# Side-chain choices in a minibinder against McjB

The target is a Caldicellulosiruptor protein annotated as containing the C-terminal domain of McjB, a microcin J25-processing protein.

Target sequence: MIMGIFYILVLYKFANLQKVVEYIKRKSKKNKELTDIIQVAEKCCKIIDNNFIFEKLKLTCLKRSLILFYLCSNYKGKVSLVIGFRCEKTENHKKILGHAWIEIDDIPMFERGNVQQIYKKAYIYTI

Starting binder, 69 residues: QNNFKYSKEFVEELIIYIAEDKGLSVKEVKSILKSKGISDLDIVDTFIKEYDKHNNAFDLEDLADKLLN

The predicted pose of the binder on its target:
């Protein structure tokens, strides 16, 4: 588990998102029930969502979502990596705000808010 | 093989925002992108790279510059 997470982050650093998600798909066994993957993913969130650990590891919500996508990849049902966006106007600027999350059976997981209502989906990868 | 999707609506909205930023029509922006061989997937990939690089938020001008220049 820890070694696989390390490898995913290294692969992302030296390659690209598409190679990472394709690697995760290739390693996916699709042999776990929902409760099994939720237990593991929730334990991981408790560790990596700590502000000190999150900053020390230089995580972003994309990297967090890749870790969770990897951990949930053995689920027998549908798991998706999603990247969404919204546009925000200030004075003379338009900012694009992004967020990454995972969906299990089309339900956003391990998120506090209503990400599907806040962000428009830009990219989806499903296994 | 068809494990990923991008939103066509997202790409269209992004083109509209780029056109507004540069003072161009949507048609002009699409023509430039076509002439440079930039596909919808290239636009999405550029967005993802900028999003991750800028920690969740970035100026539309930066994206427009990367795609049109």
């Amino acid at each position: 588990m820890i070694m696989g997470i390390f490898y995913i982050l290294v692969l992302y650093k030296f390659a690209n998102l598409q190679k990472v998600v394709e690697y995760i798909k290739r390693k996916s066994k699709k042999n776990k029930e929902l409760t099994d993957i939720i237990q593991v993913a929730e334990k991981c969130c408790k560790i990596i969502d700590n502000n000190f650990i999150f900053e020390k590891l230089k995580l972003t919500c994309l990297k967090r979502s890749l870790i969770l996508f990897y951990l949930c990849s053995n689920y027998k049902g549908k798991v998706s990596l999603v990247i969404g966006f919204r546009c925000e106007k200030t004075e003379n600027h338009k900012k694009i705000l992004g967020h990454a999350w995972i969906e299990i059976d089309d339900i956003p997981m391990f998120e506090r808010g209503n990400v599907q209502q806040i962000y428009k989906k830009a990219y989806i990868y499903t296994i | 093989q068809n494990n990923f999707k991008y939103s066509k609506e997202f790409v269209e909205e992004l083109i509209i925002y780029i056109a507004e930023d540069k003072g161009l029509s949507v048609k002009e922006v699409k023509s430039i992108l076509k002439s440079k061989g930039i596909s919808d997937l290239d636009i999405v990939d550029t967005f993802i790279k900028e999003y991750d690089k800028h920690n969740n938020a970035f100026d539309l001008e930066d994206l427009a510059d990367k795609l049109l220049n």

The site centres on target strands carrying Ile83, Phe85, Lys94 to Ala100 and Lys120 to Ile127, with Tyr12, Leu17 and Leu62 on nearby helices. The binder pairs backbone with these strands and lays helices against their side chains.

All structures and changes in binding are computed predictions, unconfirmed by measurement. Each trial mutates the template, the best binder so far, and ranking higher means better predicted binding.

## Trial 1: Glu20Lys and Leu63Pro

Binder Glu20, in helix 1, forms a salt bridge with target Lys94, while Leu63, in helix 4, grazes target Ile96. The variant ranks level with the template, which stays. Neither new residue keeps a steady contact, so the bridge seems dispensable.

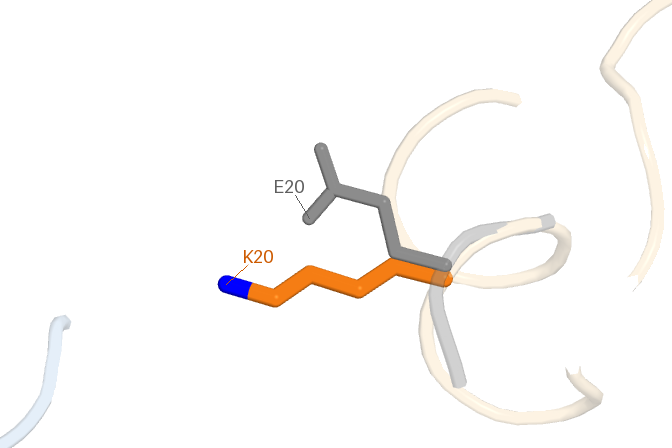
Glu20Lys, with the old binder overlaid on the new pose, the old side chain gray and the new orange; target residues, blue elsewhere, are too distant to draw. Each close-up shows one of several predicted models, with close polar atoms joined by dashes; the text counts only contacts that most of the models share.

## Trial 2: Ser7Ala and Glu13Tyr

Ser7, in strand 1, makes a backbone hydrogen bond with target Ala122, and Glu13, in helix 1, pairs with target Lys120. The rank hardly moves, and neither mutation is kept. Ala7 preserves the backbone bond, while Tyr13 rests on target Phe85 and Cys87, perhaps offsetting the lost salt bridge.

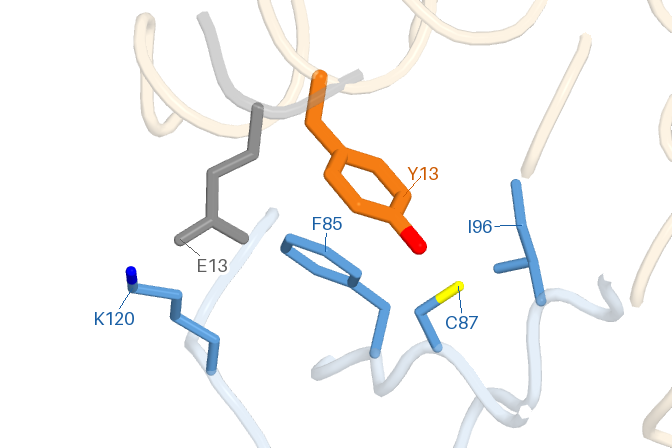
Glu13Tyr with target Phe85, Cys87, Ile96 and Lys120.

## Trial 3: Tyr6Phe and Phe58Tyr

Tyr6, in strand 1, only brushes target Ala122. Phe58, in strand 2, meets target Ile96 through both backbone and side chain. The result is a tie, so the template stands. Phe6 remains peripheral, and Tyr58 keeps the backbone bond without the packing, a difference that seems tolerated.

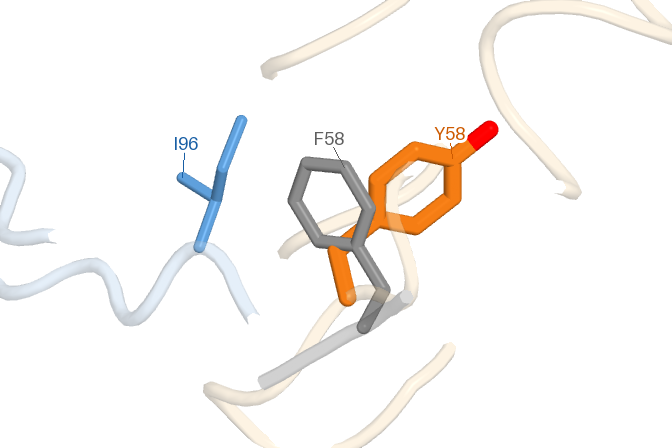
Phe58Tyr beside target Ile96.

## Trial 4: Asp52Ile

Asp52, in helix 3, hydrogen-bonds to target Tyr12 and Thr60, touches Leu62 and forms a salt bridge with Lys63. This variant ranks far higher and becomes the template.

Ile52 gives up the polar contacts and packs against Leu62. Elsewhere, binder Phe47 reaches target Ile83 and binder Asp59 pairs with target Lys95. Stripping water from a carboxylate is costly, and beside a leucine the polar bonds probably fail to repay that cost.

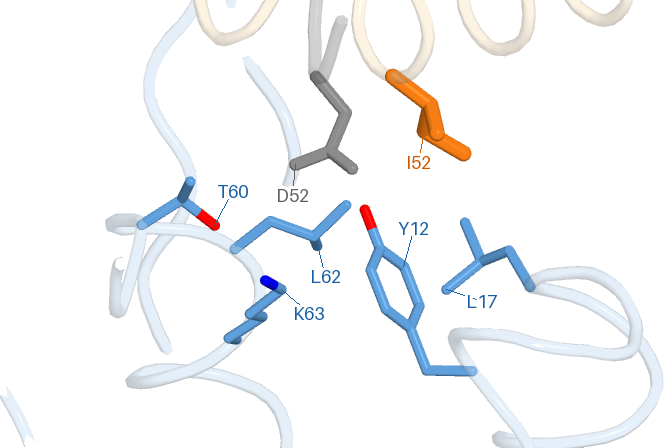
Asp52Ile among target Tyr12, Leu17, Thr60, Leu62 and Lys63.

## Trial 5: Asp59Tyr

Asp59, in strand 2, holds a salt bridge with target Lys95. With tyrosine the rank is essentially unchanged, and Asp59 stays. The ring lies against target His93 and Lys95, apparently an even trade for the charge pair.

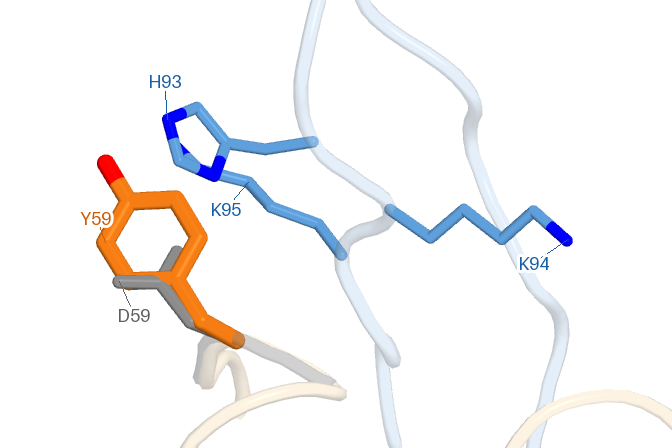
Asp59Tyr with target His93, Lys94 and Lys95.

## Trial 6: Ile52Asp and Asn55Gly

Ile52 sits against target Leu62, and loop residue Asn55 skims target Thr60. The pair ranks far lower and is discarded. Asp52 recovers its polar contacts, while Gly55 has no steady partner. Given trial 4, the returning carboxylate is the likely cause, though glycine may contribute.

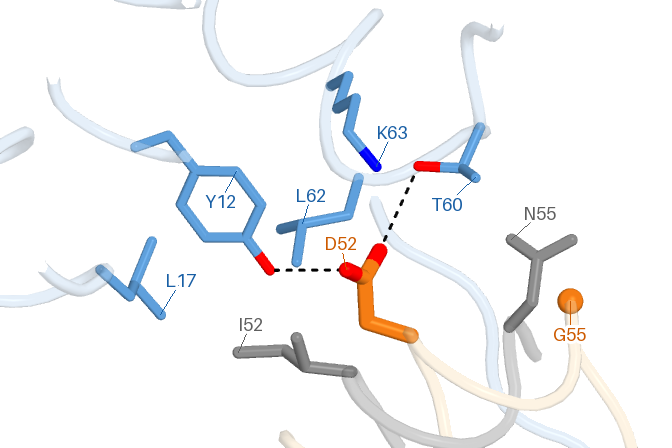
Ile52Asp and Asn55Gly with target Tyr12, Leu17, Thr60, Leu62 and Lys63.

## Trial 7: Phe4Met

Phe4, in strand 1, leans on target Tyr123. Methionine ranks about the same and is not adopted. It touches the same tyrosine, suggesting that this spot does not require a ring.

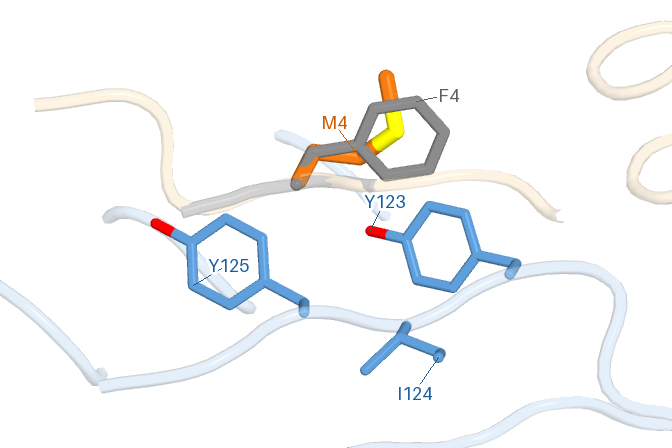
Phe4Met beside target Tyr123, Ile124 and Tyr125.

## Trial 8: Ile48Met and Ala57Gly

Ile48, in helix 3, contacts target Ile83 and Tyr123, and Ala57, in strand 2, contacts target Leu97. The variant ranks lower, leaving the template in place. Met48 keeps both partners, but Gly57 has little hold on Leu97. Either a looser strand or a poorer fit at 48 could be responsible.

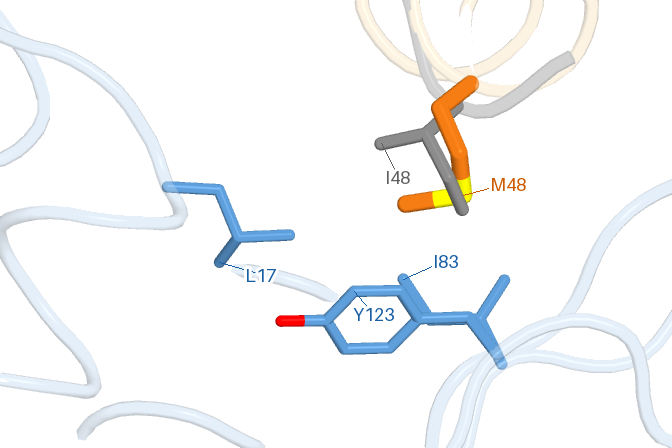
Ile48Met with target Leu17, Ile83 and Tyr123.

## Trial 9: Tyr51Ala

Tyr51, in helix 3, fills the space between target Leu62, Ile83 and Gly98. Alanine ranks far lower, so tyrosine remains. Ala51 scarcely reaches Gly98, and its methyl group probably leaves a hydrophobic hollow unfilled.

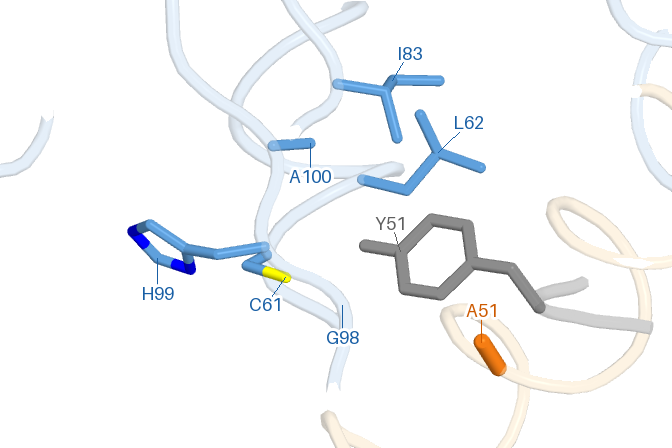
Tyr51Ala with target Cys61, Leu62, Ile83 and Gly98 to Ala100.

## Trial 10: Phe4Met and Tyr51Met

Phe4 touches target Tyr123, while Tyr51 touches target Leu62, Ile83 and Gly98. Together the mutations rank higher, and both enter the template.

Met4 spans target Tyr123 and Tyr125, and Met51 fits against Ile83, Gly98 and His99. Since Phe4Met alone was neutral, the gain probably comes from Met51 or the combination. A flexible nonpolar chain may follow this surface better than a rigid ring.

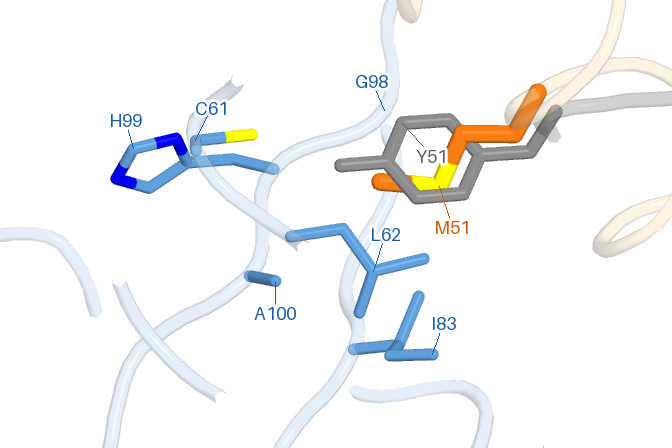
Tyr51Met with target Cys61, Leu62, Ile83 and Gly98 to Ala100.

## Trial 11: Phe47His and Ala57Gly

Phe47, in helix 3, covers target Ile83, Phe85 and Ile96, while Ala57 now only grazes target Ile96 and Leu97. The design ranks far lower and is dropped. His47 makes only glancing contact, and Gly57 stays marginal. A polar ring may suit this greasy patch poorly, but the glycine could share the blame.

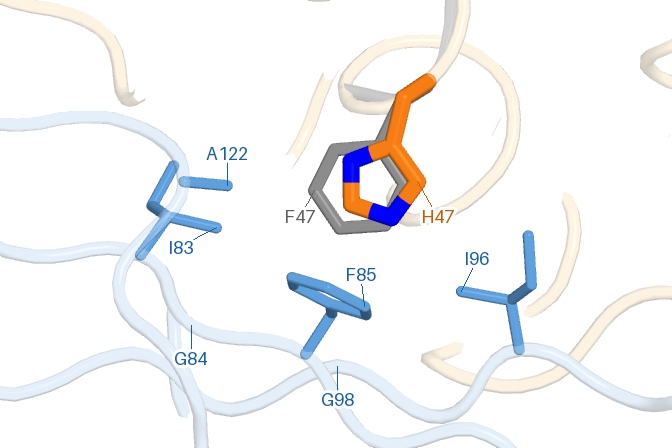
Phe47His with target Ile83 to Phe85, Ile96, Gly98 and Ala122.

## Trial 12: Met51Gln and Leu60Asp

Met51 contacts target Ile83, Gly98 and His99. Leu60, in helix 4, packs against target Lys94 and Ile96 and bonds to the Lys94 backbone. A far lower rank rules this pair out. Both new residues lose nearly all contact, including the backbone bond. Polar groups probably fit these hydrophobic sites badly, though their separate effects are unknown.

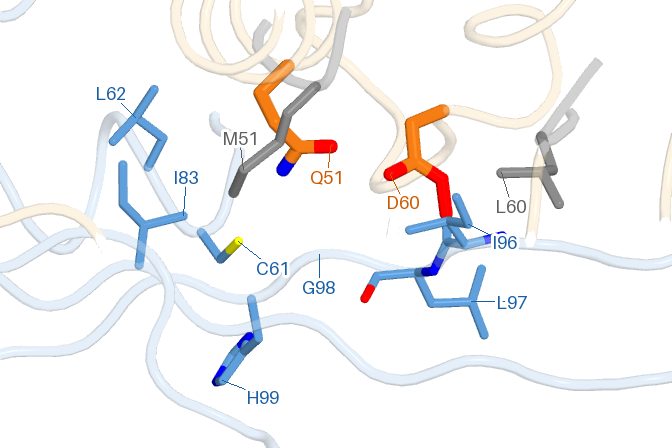
Met51Gln and Leu60Asp with target Cys61, Leu62, Ile83 and Ile96 to His99.

## Trial 13: Lys5Arg

Lys5, in strand 1, makes a backbone hydrogen bond with target Ile124. Arginine leaves the rank where it was, and Lys5 is retained. The bond persists, as expected when a contact does not involve the side chain.

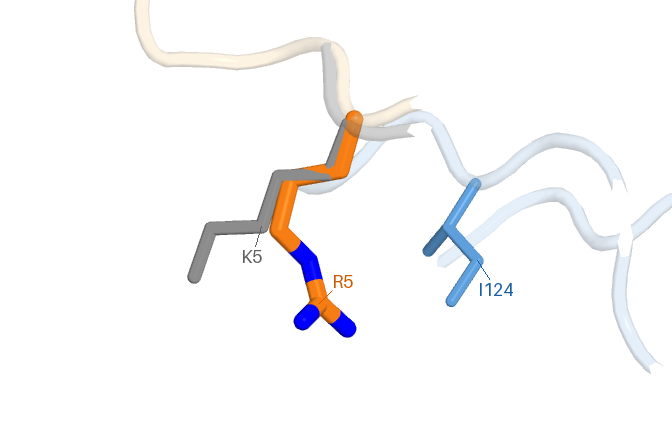
Lys5Arg beside target Ile124.

## Trial 14: Asp59Tyr

Asp59 still pairs with target Lys95, now in the template carrying both methionines. The variant ranks on a par with it and is set aside. Tyr59 packs only against target His93, so this salt bridge again looks replaceable.

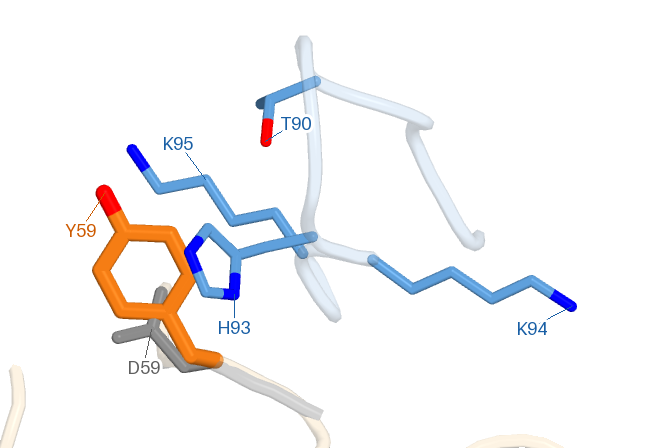
Asp59Tyr with target Thr90, His93, Lys94 and Lys95.

## Trial 15: Phe47Ala and Ala57Gln

Phe47 lies across target Ile83, Phe85 and Ile96, and Ala57 brushes target Ile96 and Leu97. The variant ranks higher, so both mutations are carried forward.

Ala47 touches only Phe85, Gln57 packs against Leu97, and binder Ile48 now reaches Phe85 too. Removing the ring may let the helix settle, or glutamine may supply the gain; neither is tested alone. In trial 11, then, lost bulk alone is an unlikely explanation.

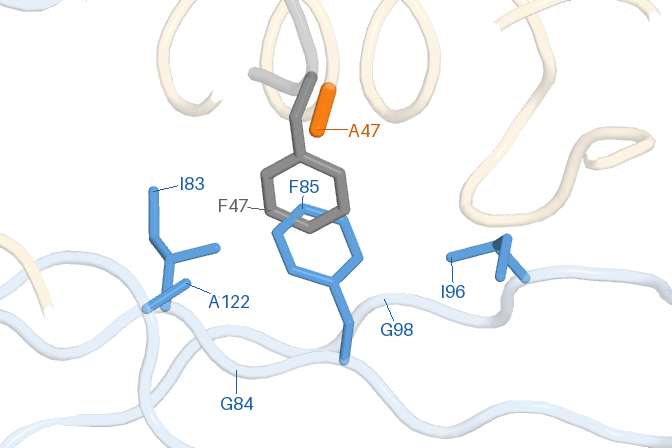
Phe47Ala with target Ile83 to Phe85, Ile96, Gly98 and Ala122.

## Trial 16: Asn3Ser and Ile52Leu

Asn3, in the N-terminal loop, hydrogen-bonds to target Lys25 and Thr126 and packs against Lys25 and Tyr125. Ile52 here touches target Tyr12 and Leu62. This combination ranks lower and is not kept. Ser3 retains the hydrogen bonds but loses packing with Lys25, while Leu52 loses Tyr12. Either loss could matter.

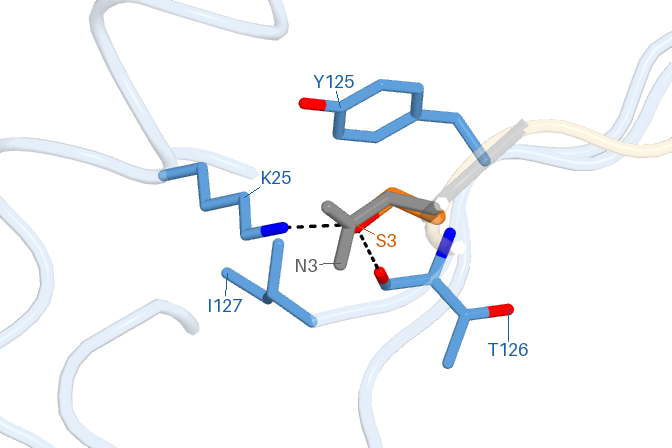
Asn3Ser with target Lys25, Tyr125, Thr126 and Ile127.

## Trial 17: Glu9Lys and Leu60Ile

Glu9, in helix 1, forms a salt bridge with target Lys120, and Leu60 rests on target Lys94 and Ile96. The template holds, as the variant ranks lower. Ile60 keeps its partners, but Lys9 has no steady contact, and binder Phe10 and Glu13 stop packing against Lys120. Charge repulsion is plausible, but the two mutations are confounded.

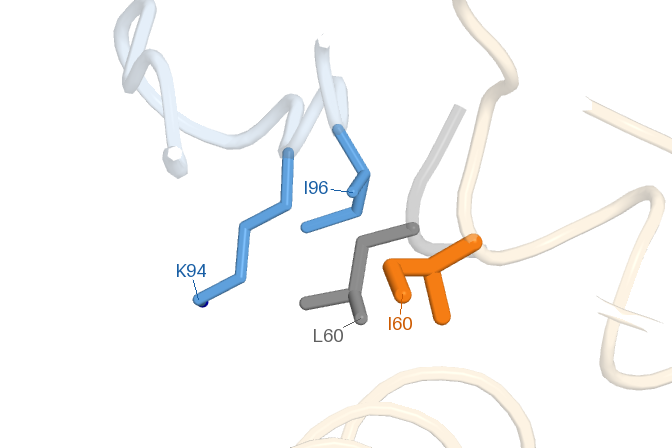
Leu60Ile with target Lys94 and Ile96.

## Trial 18: Leu60Ile

Leu60, against target Lys94 and Ile96, now changes alone. Isoleucine ranks lower, and leucine stays. Its own contacts are unchanged and do not explain the drop, but binder Phe10, Ala47 and Met51 each lose some packing. Branching near the backbone may shift the binder, and Glu9Lys need not be the cause in trial 17.

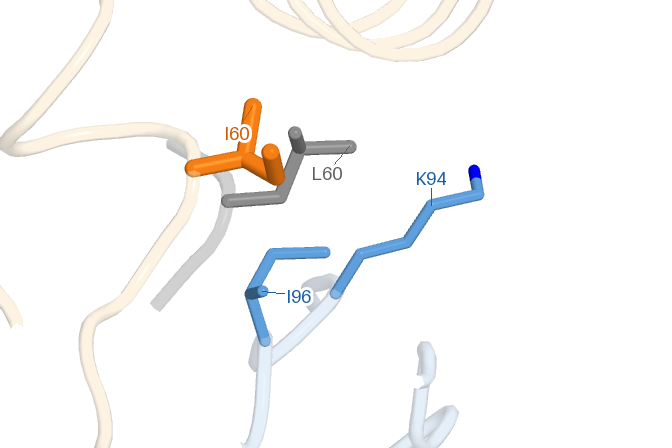
Leu60Ile alone, with target Lys94 and Ile96.

## Trial 19: Met4Phe and Phe58Leu

Met4 bridges target Tyr123 and Tyr125. Phe58 packs against target Phe85 and Ile96 and bonds to the Ile96 backbone. The variant ranks far lower and is rejected. Phe4 loses Tyr123, and Leu58 loses Phe85. The neutral swap in trial 7 points toward Leu58, although that comparison used an earlier template.

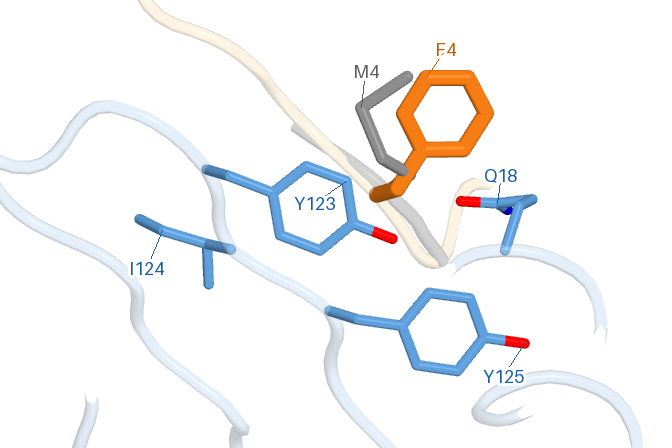
Met4Phe with target Gln18, Tyr123, Ile124 and Tyr125.

## The final design

The best design comes from trial 15 and carries Phe4Met, Phe47Ala, Tyr51Met, Asp52Ile and Ala57Gln. It ranks far higher than the start, with a confidently predicted interface.

Final sequence: QNNMKYSKEFVEELIIYIAEDKGLSVKEVKSILKSKGISDLDIVDTAIKEMIKHNNQFDLEDLADKLLN

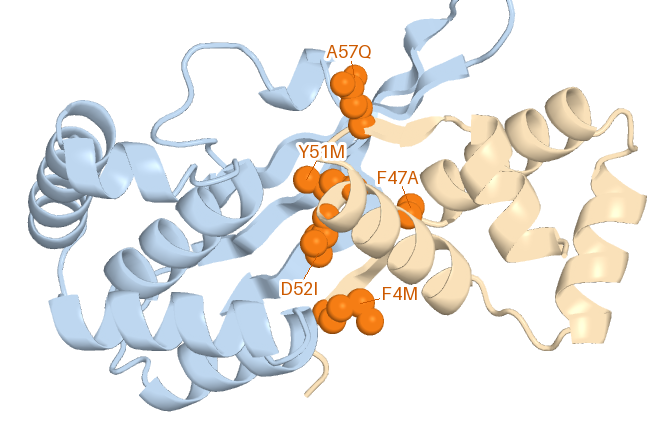
The final complex, with the target pale blue, the binder pale orange and side chains that differ from the start as orange spheres.

## What this target wants

The predictions favor backbone pairing on both sides of a hydrophobic centre. Binder residues 3, 5 and 7 pair with target Thr126, Ile124 and Ala122, while 56, 58 and 60 pair with Gly98, Ile96 and Lys94.

In the centre, they most clearly favor isoleucine at binder position 52, against target Tyr12 and Leu62, methionine at 51, against Ile83 and Gly98, and leucine at 60, against Ile96. With less certainty, they support keeping Ile48 and an aromatic ring at 58, and combining Ala47 with Gln57. The salt bridges from binder positions 13, 20 and 59 appear replaceable.

The modelled results argue against Asp52, Ala51 and Ile60 in the binder. Polar residues at 47, 51 or 60 and glycine at 57 also look risky, although they appear only in paired mutations.